Designing a nanobody against a bacterial HTH cro/C1-type protein

The site on this bacterial HTH cro/C1-type domain-containing protein posed a problem of mixed chemistry. Its helices and loops placed oily side chains beside acidic ones, so a binder had to cover nonpolar surface without burying carboxylates that lacked hydrogen-bond partners. Every structure and binding effect described here was predicted by computation, not measured.

Target sequence: MKSLPNIHPGEVLLEEFIVPLGISQNALARATGVPPRRINEIVLGKRSVTADTAVRLAAALGTSERFWLGLQADYDLEEAHRALGPAVDRIARIAA

Starting nanobody: QVQLQESGGGLVQAGGSLRLSCAASGTISILSAMGWYRQAPGKEREFVATIFRRGLAYYADSVKGRFTISRDNAKNTVYLQMNSLKPEDTAVYYCAVDRNGNGYFGGANAYWGQGTQVTVSS

Predicted complex (target, then binder):
């Protein structure tokens, strides 16, 4: 697949959960037991969703844990591809 | 299992409009994104648009401002309104639903429809 936008989990957290549910970032931080800065930095795209955070968000929001980890994995892979650029094409396949 | 049925394709003149629909049967995760991809002859399948359950949408740069994606959650249906169509929009358009809400990984992690042909004449 080509031309896929790189979707940070924080935008999904904000626009698909926090805003529609009518809760604040501070309320989500209290519900999940994390510092408010962690929620804010994820929402701003400045912090990754770790497994610890994925478990907490899944519990509080009624998602699977893999929902958050999947979004983060897709984001990280696309960032890595962008950073490597043509260099990835020069990696030789190890013969089987 | 989920089955996807696209409709709304056809032949249209440049500058015209079409609206694609894709109805999903079966149980879809409340969190699954739904979207549209397209494949022109001799080219790789490419992303067009995706929409999450509550309306967060993303578009390929080539269609921004001309295409609008929407969904009706009660009907498990996603729509693509295509305005200002160009000959380069000619392709088979495929509906896709993210299988488990695990983000987007491409074909292995999505249910795919059979496709509907859109042909834009100059």
């Amino acid at each position: 697949m080509k031309s896929l936008p790189n979707i940070h989990p924080g935008e999904v957290l904000l626009e698909e959960f926090i805003v529609p549910l009518g809760i604040s970032q501070n309320a989500l931080a209290r519900a999940t037991g994390v510092p408010p800065r962690r929620i804010n930095e994820i929402v701003l795209g400045k912090r990754s969703v770790t497994a610890d955070t994925a478990v907490r968000l899944a519990a509080a929001l009624g998602t699977s844990e893999r929902f958050w980890l999947g979004l983060q994995a897709d984001y990280d892979l696309e960032e890595a591809h962008r950073a490597l650029g043509p260099a990835v094409d020069r990696i030789a396949r190890i013969a089987a | 299992q989920v089955q996807l049925q696209e409709s709304g394709g056809g032949l249209v003149q440049a500058g015209g409009s079409l609206r694609l629909s894709c109805a999903a049967s079966g149980t879809i995760s409340i969190l699954s994104a739904m979207g549209w991809y397209r494949q022109a002859p001799g080219k790789e399948r490419e992303f067009v648009a995706t929409i999450f359950r509550r309306g967060l949408a993303y578009y390929a740069d080539s269609v921004k401002g001309r295409f609008t994606i929407s969904r009706d959650n009660a009907k498990n249906t996603v729509y693509l309104q295509m305005n200002s169509l160009k000959p380069e929009d000619t392709a088979v358009y495929y509906c896709a639903v993210d299988r488990n809400g695990n983000g987007y990984f491409g074909g292995a992690n999505a249910y795919w429809g059979q496709g509907t042909q859109v042909t834009v004449s100059s």

Numbering ran sequentially along each chain, without an antibody scheme. At the start, the binder's CDR2 lay against the target's helix bearing E11, V12, E15 and E16. In CDR1, L31 rested on target T63 and F67, while the framework and Y104 of CDR3 met the target's N-terminal stretch. All swaps were in the binder, and each trial was built on and compared with the best design so far, called the reference.

Trial 1 swapped R to K at position 53, G to L at 55 and Y to Q at 104, and ranked far worse. The backbone of G55 had hydrogen-bonded to target E16, and Y104 had covered target L4. The variant had no reliable pose, so the cause was unclear.

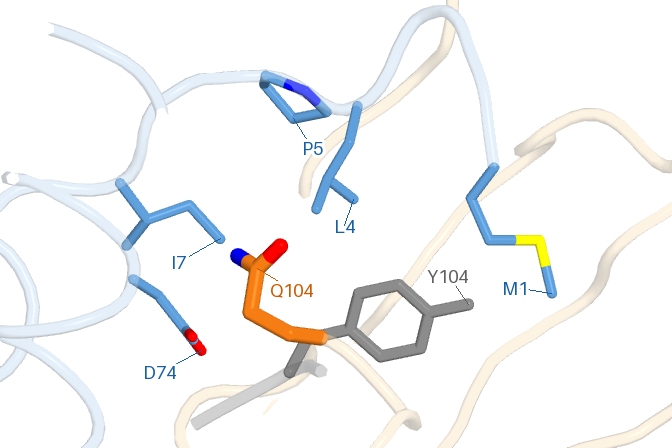
Y to Q at 104, overlaid on the earlier pose near target L4, P5 and I7, with the old side chain gray, the new one orange and target residues blue. Dashes in these pictures mark polar contacts in a single prediction; some don't hold up in repeat predictions, and the text doesn't count them.

Trial 2 changed L to F at position 31, R to H at 53 and G to S at 106. It was predicted to boost binding and became the reference. F31 kept the contacts with target T63 and F67 and also reached F17, plausibly because a broad ring suited that aromatic patch. H53 made a backbone hydrogen bond to target E16, which R53 had only grazed, and S106 sat at the edge of target D74.

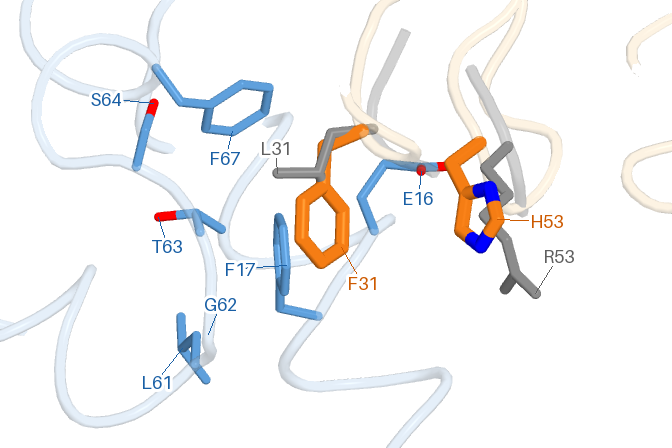
L to F at 31 and R to H at 53, with target E16, F17, T63 and F67.

Trial 3, with R to K at position 54, Y to R at 58 and N to L at 100, ranked far worse and could not be placed with confidence. R54 had gripped target E16 and leaned on P20. Y58 had covered target P5 and I7 while hydrogen-bonding to E11, a double role that arginine may have filled poorly.

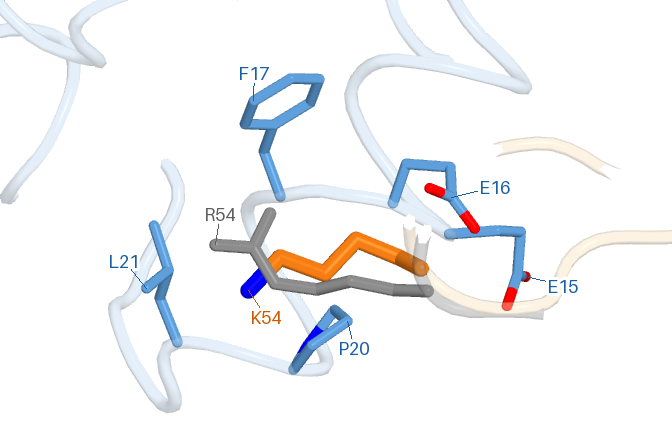
R to K at 54, overlaid on the earlier pose near target E16 and P20.

In trial 4, F to S at position 31, Y to E at 58 and N to W at 100 were predicted to diminish binding greatly. No dependable pose emerged. Two interface rings had gone, and a glutamate at 58 would probably have faced the like charge of target E11.

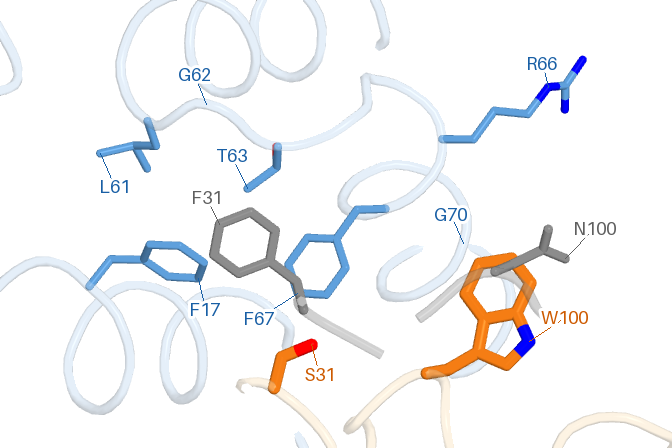
F to S at 31 and N to W at 100, with target F17, T63, R66 and F67.

Trial 5 swapped Y to S at position 104 and G to S at 107, ranked better and became the reference. Y104 had lain on target L4 and I7 and bonded to the backbone of P5, whereas S104 hydrogen-bonded to target D74. S107 made no lasting contact. The binder's F52 gained target F67, and the G101 backbone bonded to target S64, suggesting that CDR3 had settled differently.

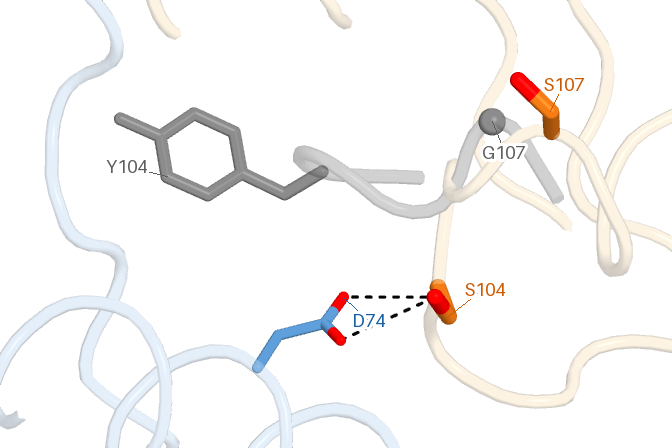
Y to S at 104 and G to S at 107 near target D74, with the old binder overlaid on the new pose.

Trial 6 reverted F to L at position 31, H to R at 53 and S to Y at 104, and ranked far worse. L31 lost steady contact, although R53 kept the backbone bond to target E16. Y104 returned to the region of target I7 and bonded there, but its link to D74 was gone, as were the backbone bonds from G101 to target S64 and from G103 to target L71. The retained serines at 106 and 107 evidently could not sustain the gains alone.

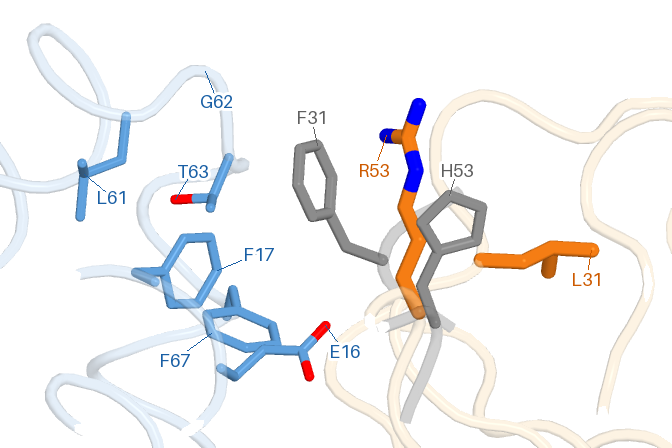
F to L at 31 and H to R at 53, with target E16, F17, T63 and F67.

For trial 7, the swaps were F to W at position 31, F to K at 52 and S to A at 104. Predicted binding was sharply diminished, and the pose was unresolved. F52 had nestled among target V12, F67 and L71, a likely hostile setting for a charge, and alanine had no hydroxyl to offer target D74.

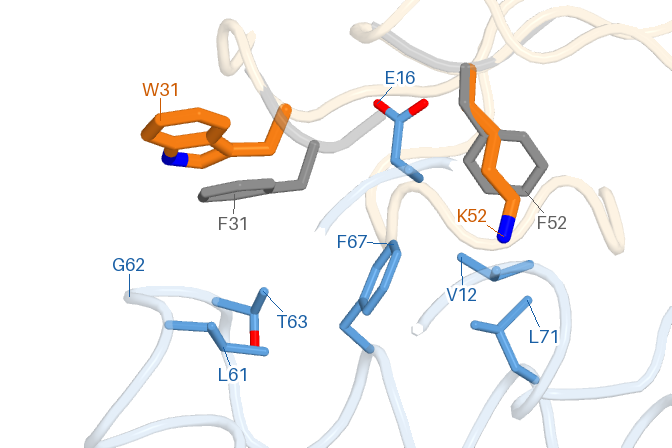
F to W at 31 and F to K at 52, overlaid on the earlier pose near target V12, T63, F67 and L71.

Trial 8 combined F to T at position 31, R to L at 54 and N to Q at 102, and ranked worse. T31 touched target T63 and F67 but no longer F17 or G62. L54 kept its own backbone bond to target E16 but lost arginine's bond to the E16 backbone and its contact with L21. New packing of Q102 on target G70 and L71 apparently did not compensate.

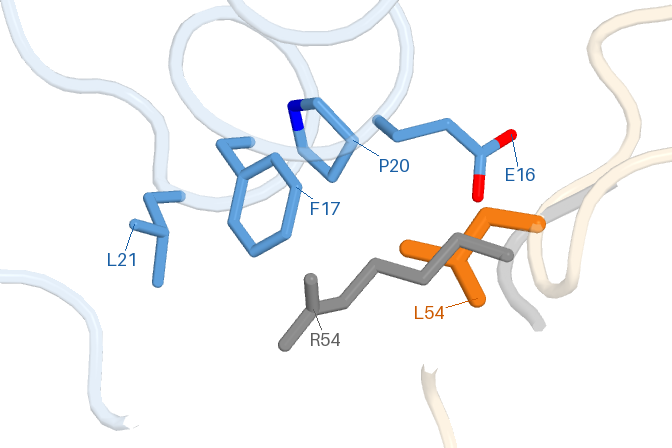
R to L at 54, with target E16, P20 and L21.

Trial 9 changed Y to R at position 58 and F to Y at 105, and was predicted to diminish binding severely. Despite its complementary charge, R58 formed no salt bridge with target E11 and kept only the contact with I7. Y105 stayed off the target. The pose shifted, and F31 left target F67.

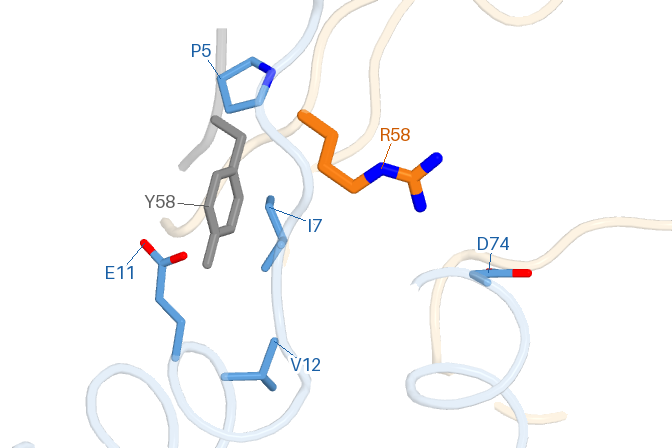
Y to R at 58, with target P5, I7 and E11.

With G to F at position 55 and G to N at 103, trial 10 ranked far worse. F55 lay on target E16 and P20, while N103 turned to target L4, P5 and I7 in place of glycine's backbone bond with L71. The binder moved, pulling F31 off target F17, G62 and T63. One or both glycines may have allowed a close fit that side chains obstructed.

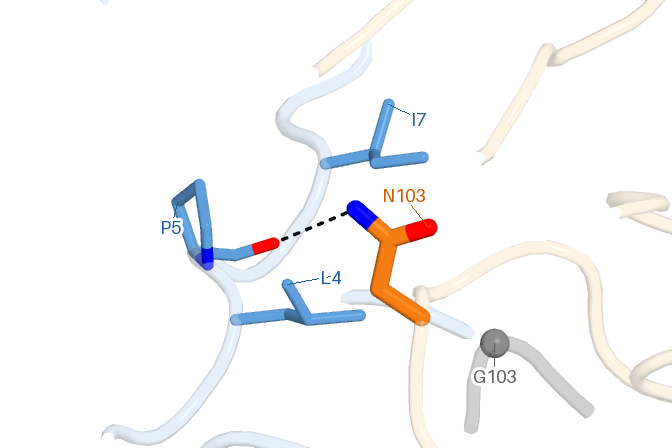
G to N at 103 near target L4, P5 and I7, with the old binder overlaid on the new pose.

Trial 11 swapped A to I at position 33, F to L at 105 and A to G at 108. It was predicted to boost binding, and all three were carried into the reference. Unlike alanine, I33 reached target F67, which F31 relinquished. L105 remained peripheral and G108 made no steady contact. F52 gained target I7, and G101 formed a backbone bond with target F67 as G103 lost its bond with L71. Better nonpolar filling was a plausible reason, though no swap was isolated.

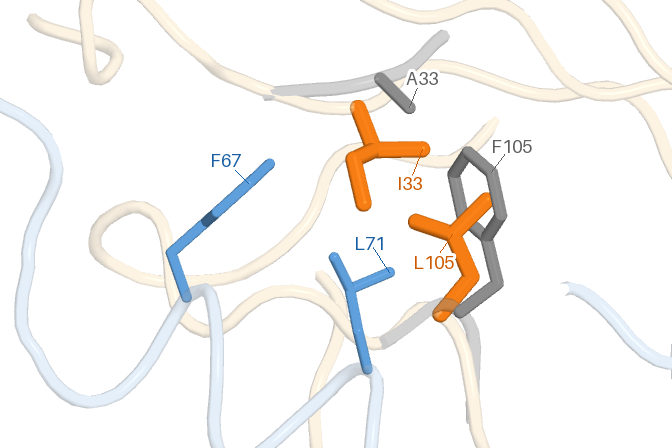
F to L at 105 and A to I at 33, with target F67 and L71.

Trial 12, with G to L at position 55, L to I at 56 and G to M at 101, ranked far worse. I56 slid toward target I7 and E11 and lost the backbone bond to E16, although L55 kept its own. M101 gave up glycine's bonds to target S64 and F67, perhaps because its bulk held the loop away. In the shifted pose, F31 again left target F17, G62 and T63.

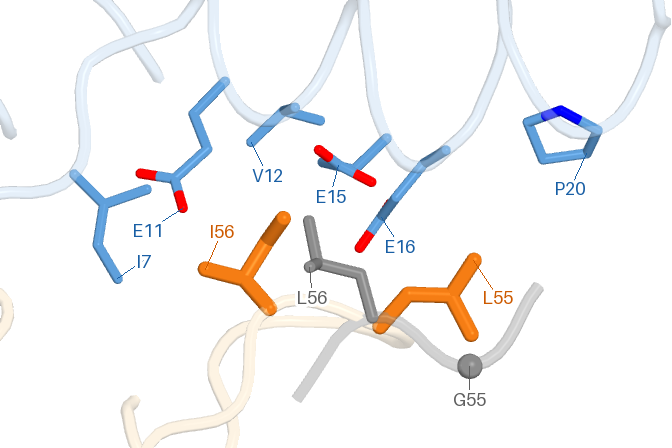
L to I at 56 and G to L at 55, with target I7, E11, V12 and E16.

In trial 13, R to K at position 54 and G to F at 103 were predicted to diminish binding. K54 lacked arginine's bond to the backbone of target E16. F103 spread over target G70, L71 and D74, but I33 and G101 lost their contacts with target F67, and S104 lost its bond to D74. The added ring seemed to displace more than it supplied.

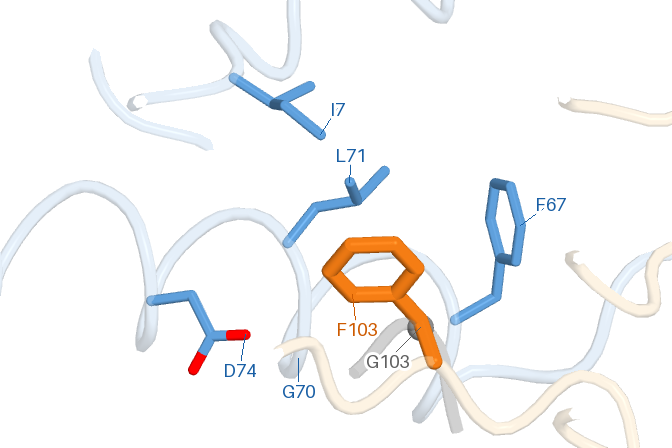
G to F at 103, with target G70, L71 and D74.

Trial 14 changed G to I at position 101 and S to R at 104, and ranked far worse. R104 formed a salt bridge with target D74, but I101 traded the backbone bonds for packing on target F17 and T63. The pose moved and F31 lost target G62 and T63, so the charge pair apparently could not offset the altered fit.

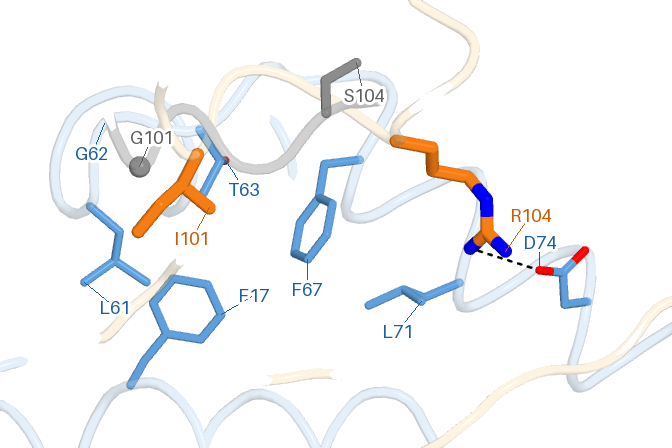
G to I at 101 and S to R at 104 near target F17, T63 and D74, with the old binder overlaid on the new pose.

Trial 15 swapped G to H at position 55, G to Y at 103 and S to V at 107, and predicted binding was greatly diminished. H55 preserved the backbone bond to target E16, Y103 merely brushed target L4, and V107 stayed clear. I33 and G101 again lost their contacts with target F67, consistent with crowding at 103.

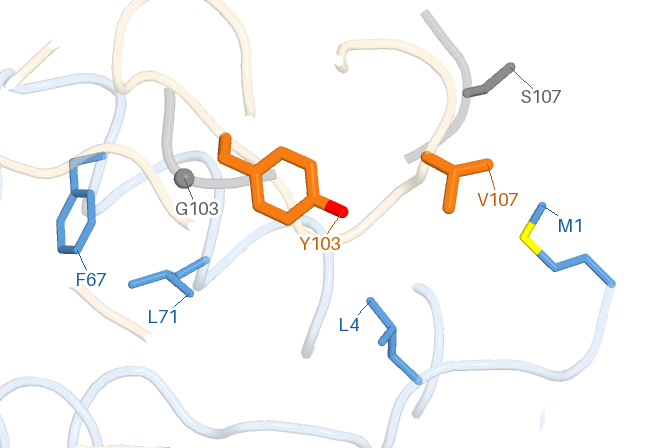
G to Y at 103 and S to V at 107, with target L4, F67 and L71.

Trial 16 made the swaps G to K at position 55, L to V at 56 and S to K at 104, and ranked far worse. G55 and L56 had bonded to target E16, and S104 to target D74. Even with lysines introduced near these acids, no credible pose was found, leaving the cause uncertain.

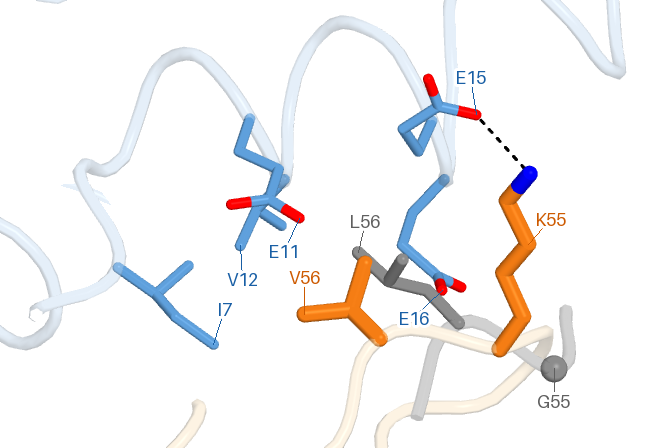
L to V at 56 and G to K at 55, overlaid on the earlier pose near target V12, E15 and E16.

The best design came from trial 11 and carried the swaps of trials 2, 5 and 11. It ranked far better than the start and had a confidently predicted interface.

Final nanobody: QVQLQESGGGLVQAGGSLRLSCAASGTISIFSIMGWYRQAPGKEREFVATIFHRGLAYYADSVKGRFTISRDNAKNTVYLQMNSLKPEDTAVYYCAVDRNGNGSLSSGNAYWGQGTQVTVSS

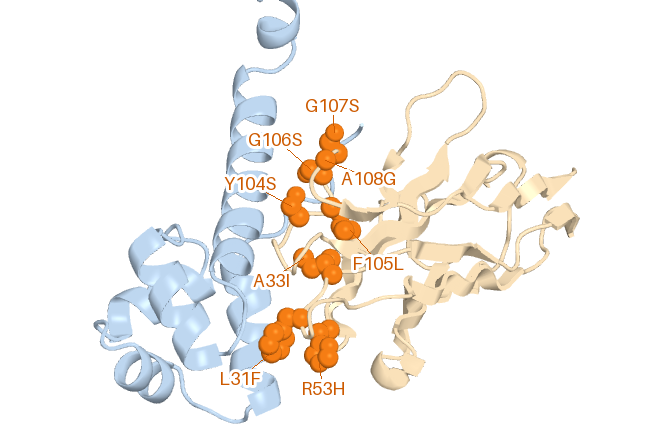
The final complex, with the target pale blue, the binder pale orange and side chains that differ from the start as orange spheres.

Because swaps always came in groups, the preferences at single positions remained inferences. The predictions favored nonpolar cover from the binder's F31 on target F17, G62 and T63, I33 on target F67, F47 on target L4 and P5, and F52 among target I7, V12, F67 and L71. They favored meeting the acids mainly with backbone and hydroxyl groups: binder residues 53 to 56 around target E16, Y58 at target E11, and S104 and S106 at target D74. R54 added a bond to the E16 backbone, and L56 covered target V12 and E15. The changes to avoid were replacing the rings at 31, 52 and 58, adding positive charge merely because the site was acidic, and giving side chains to the glycines at 55, 101 and 103, where the binder seemed to need a close backbone approach.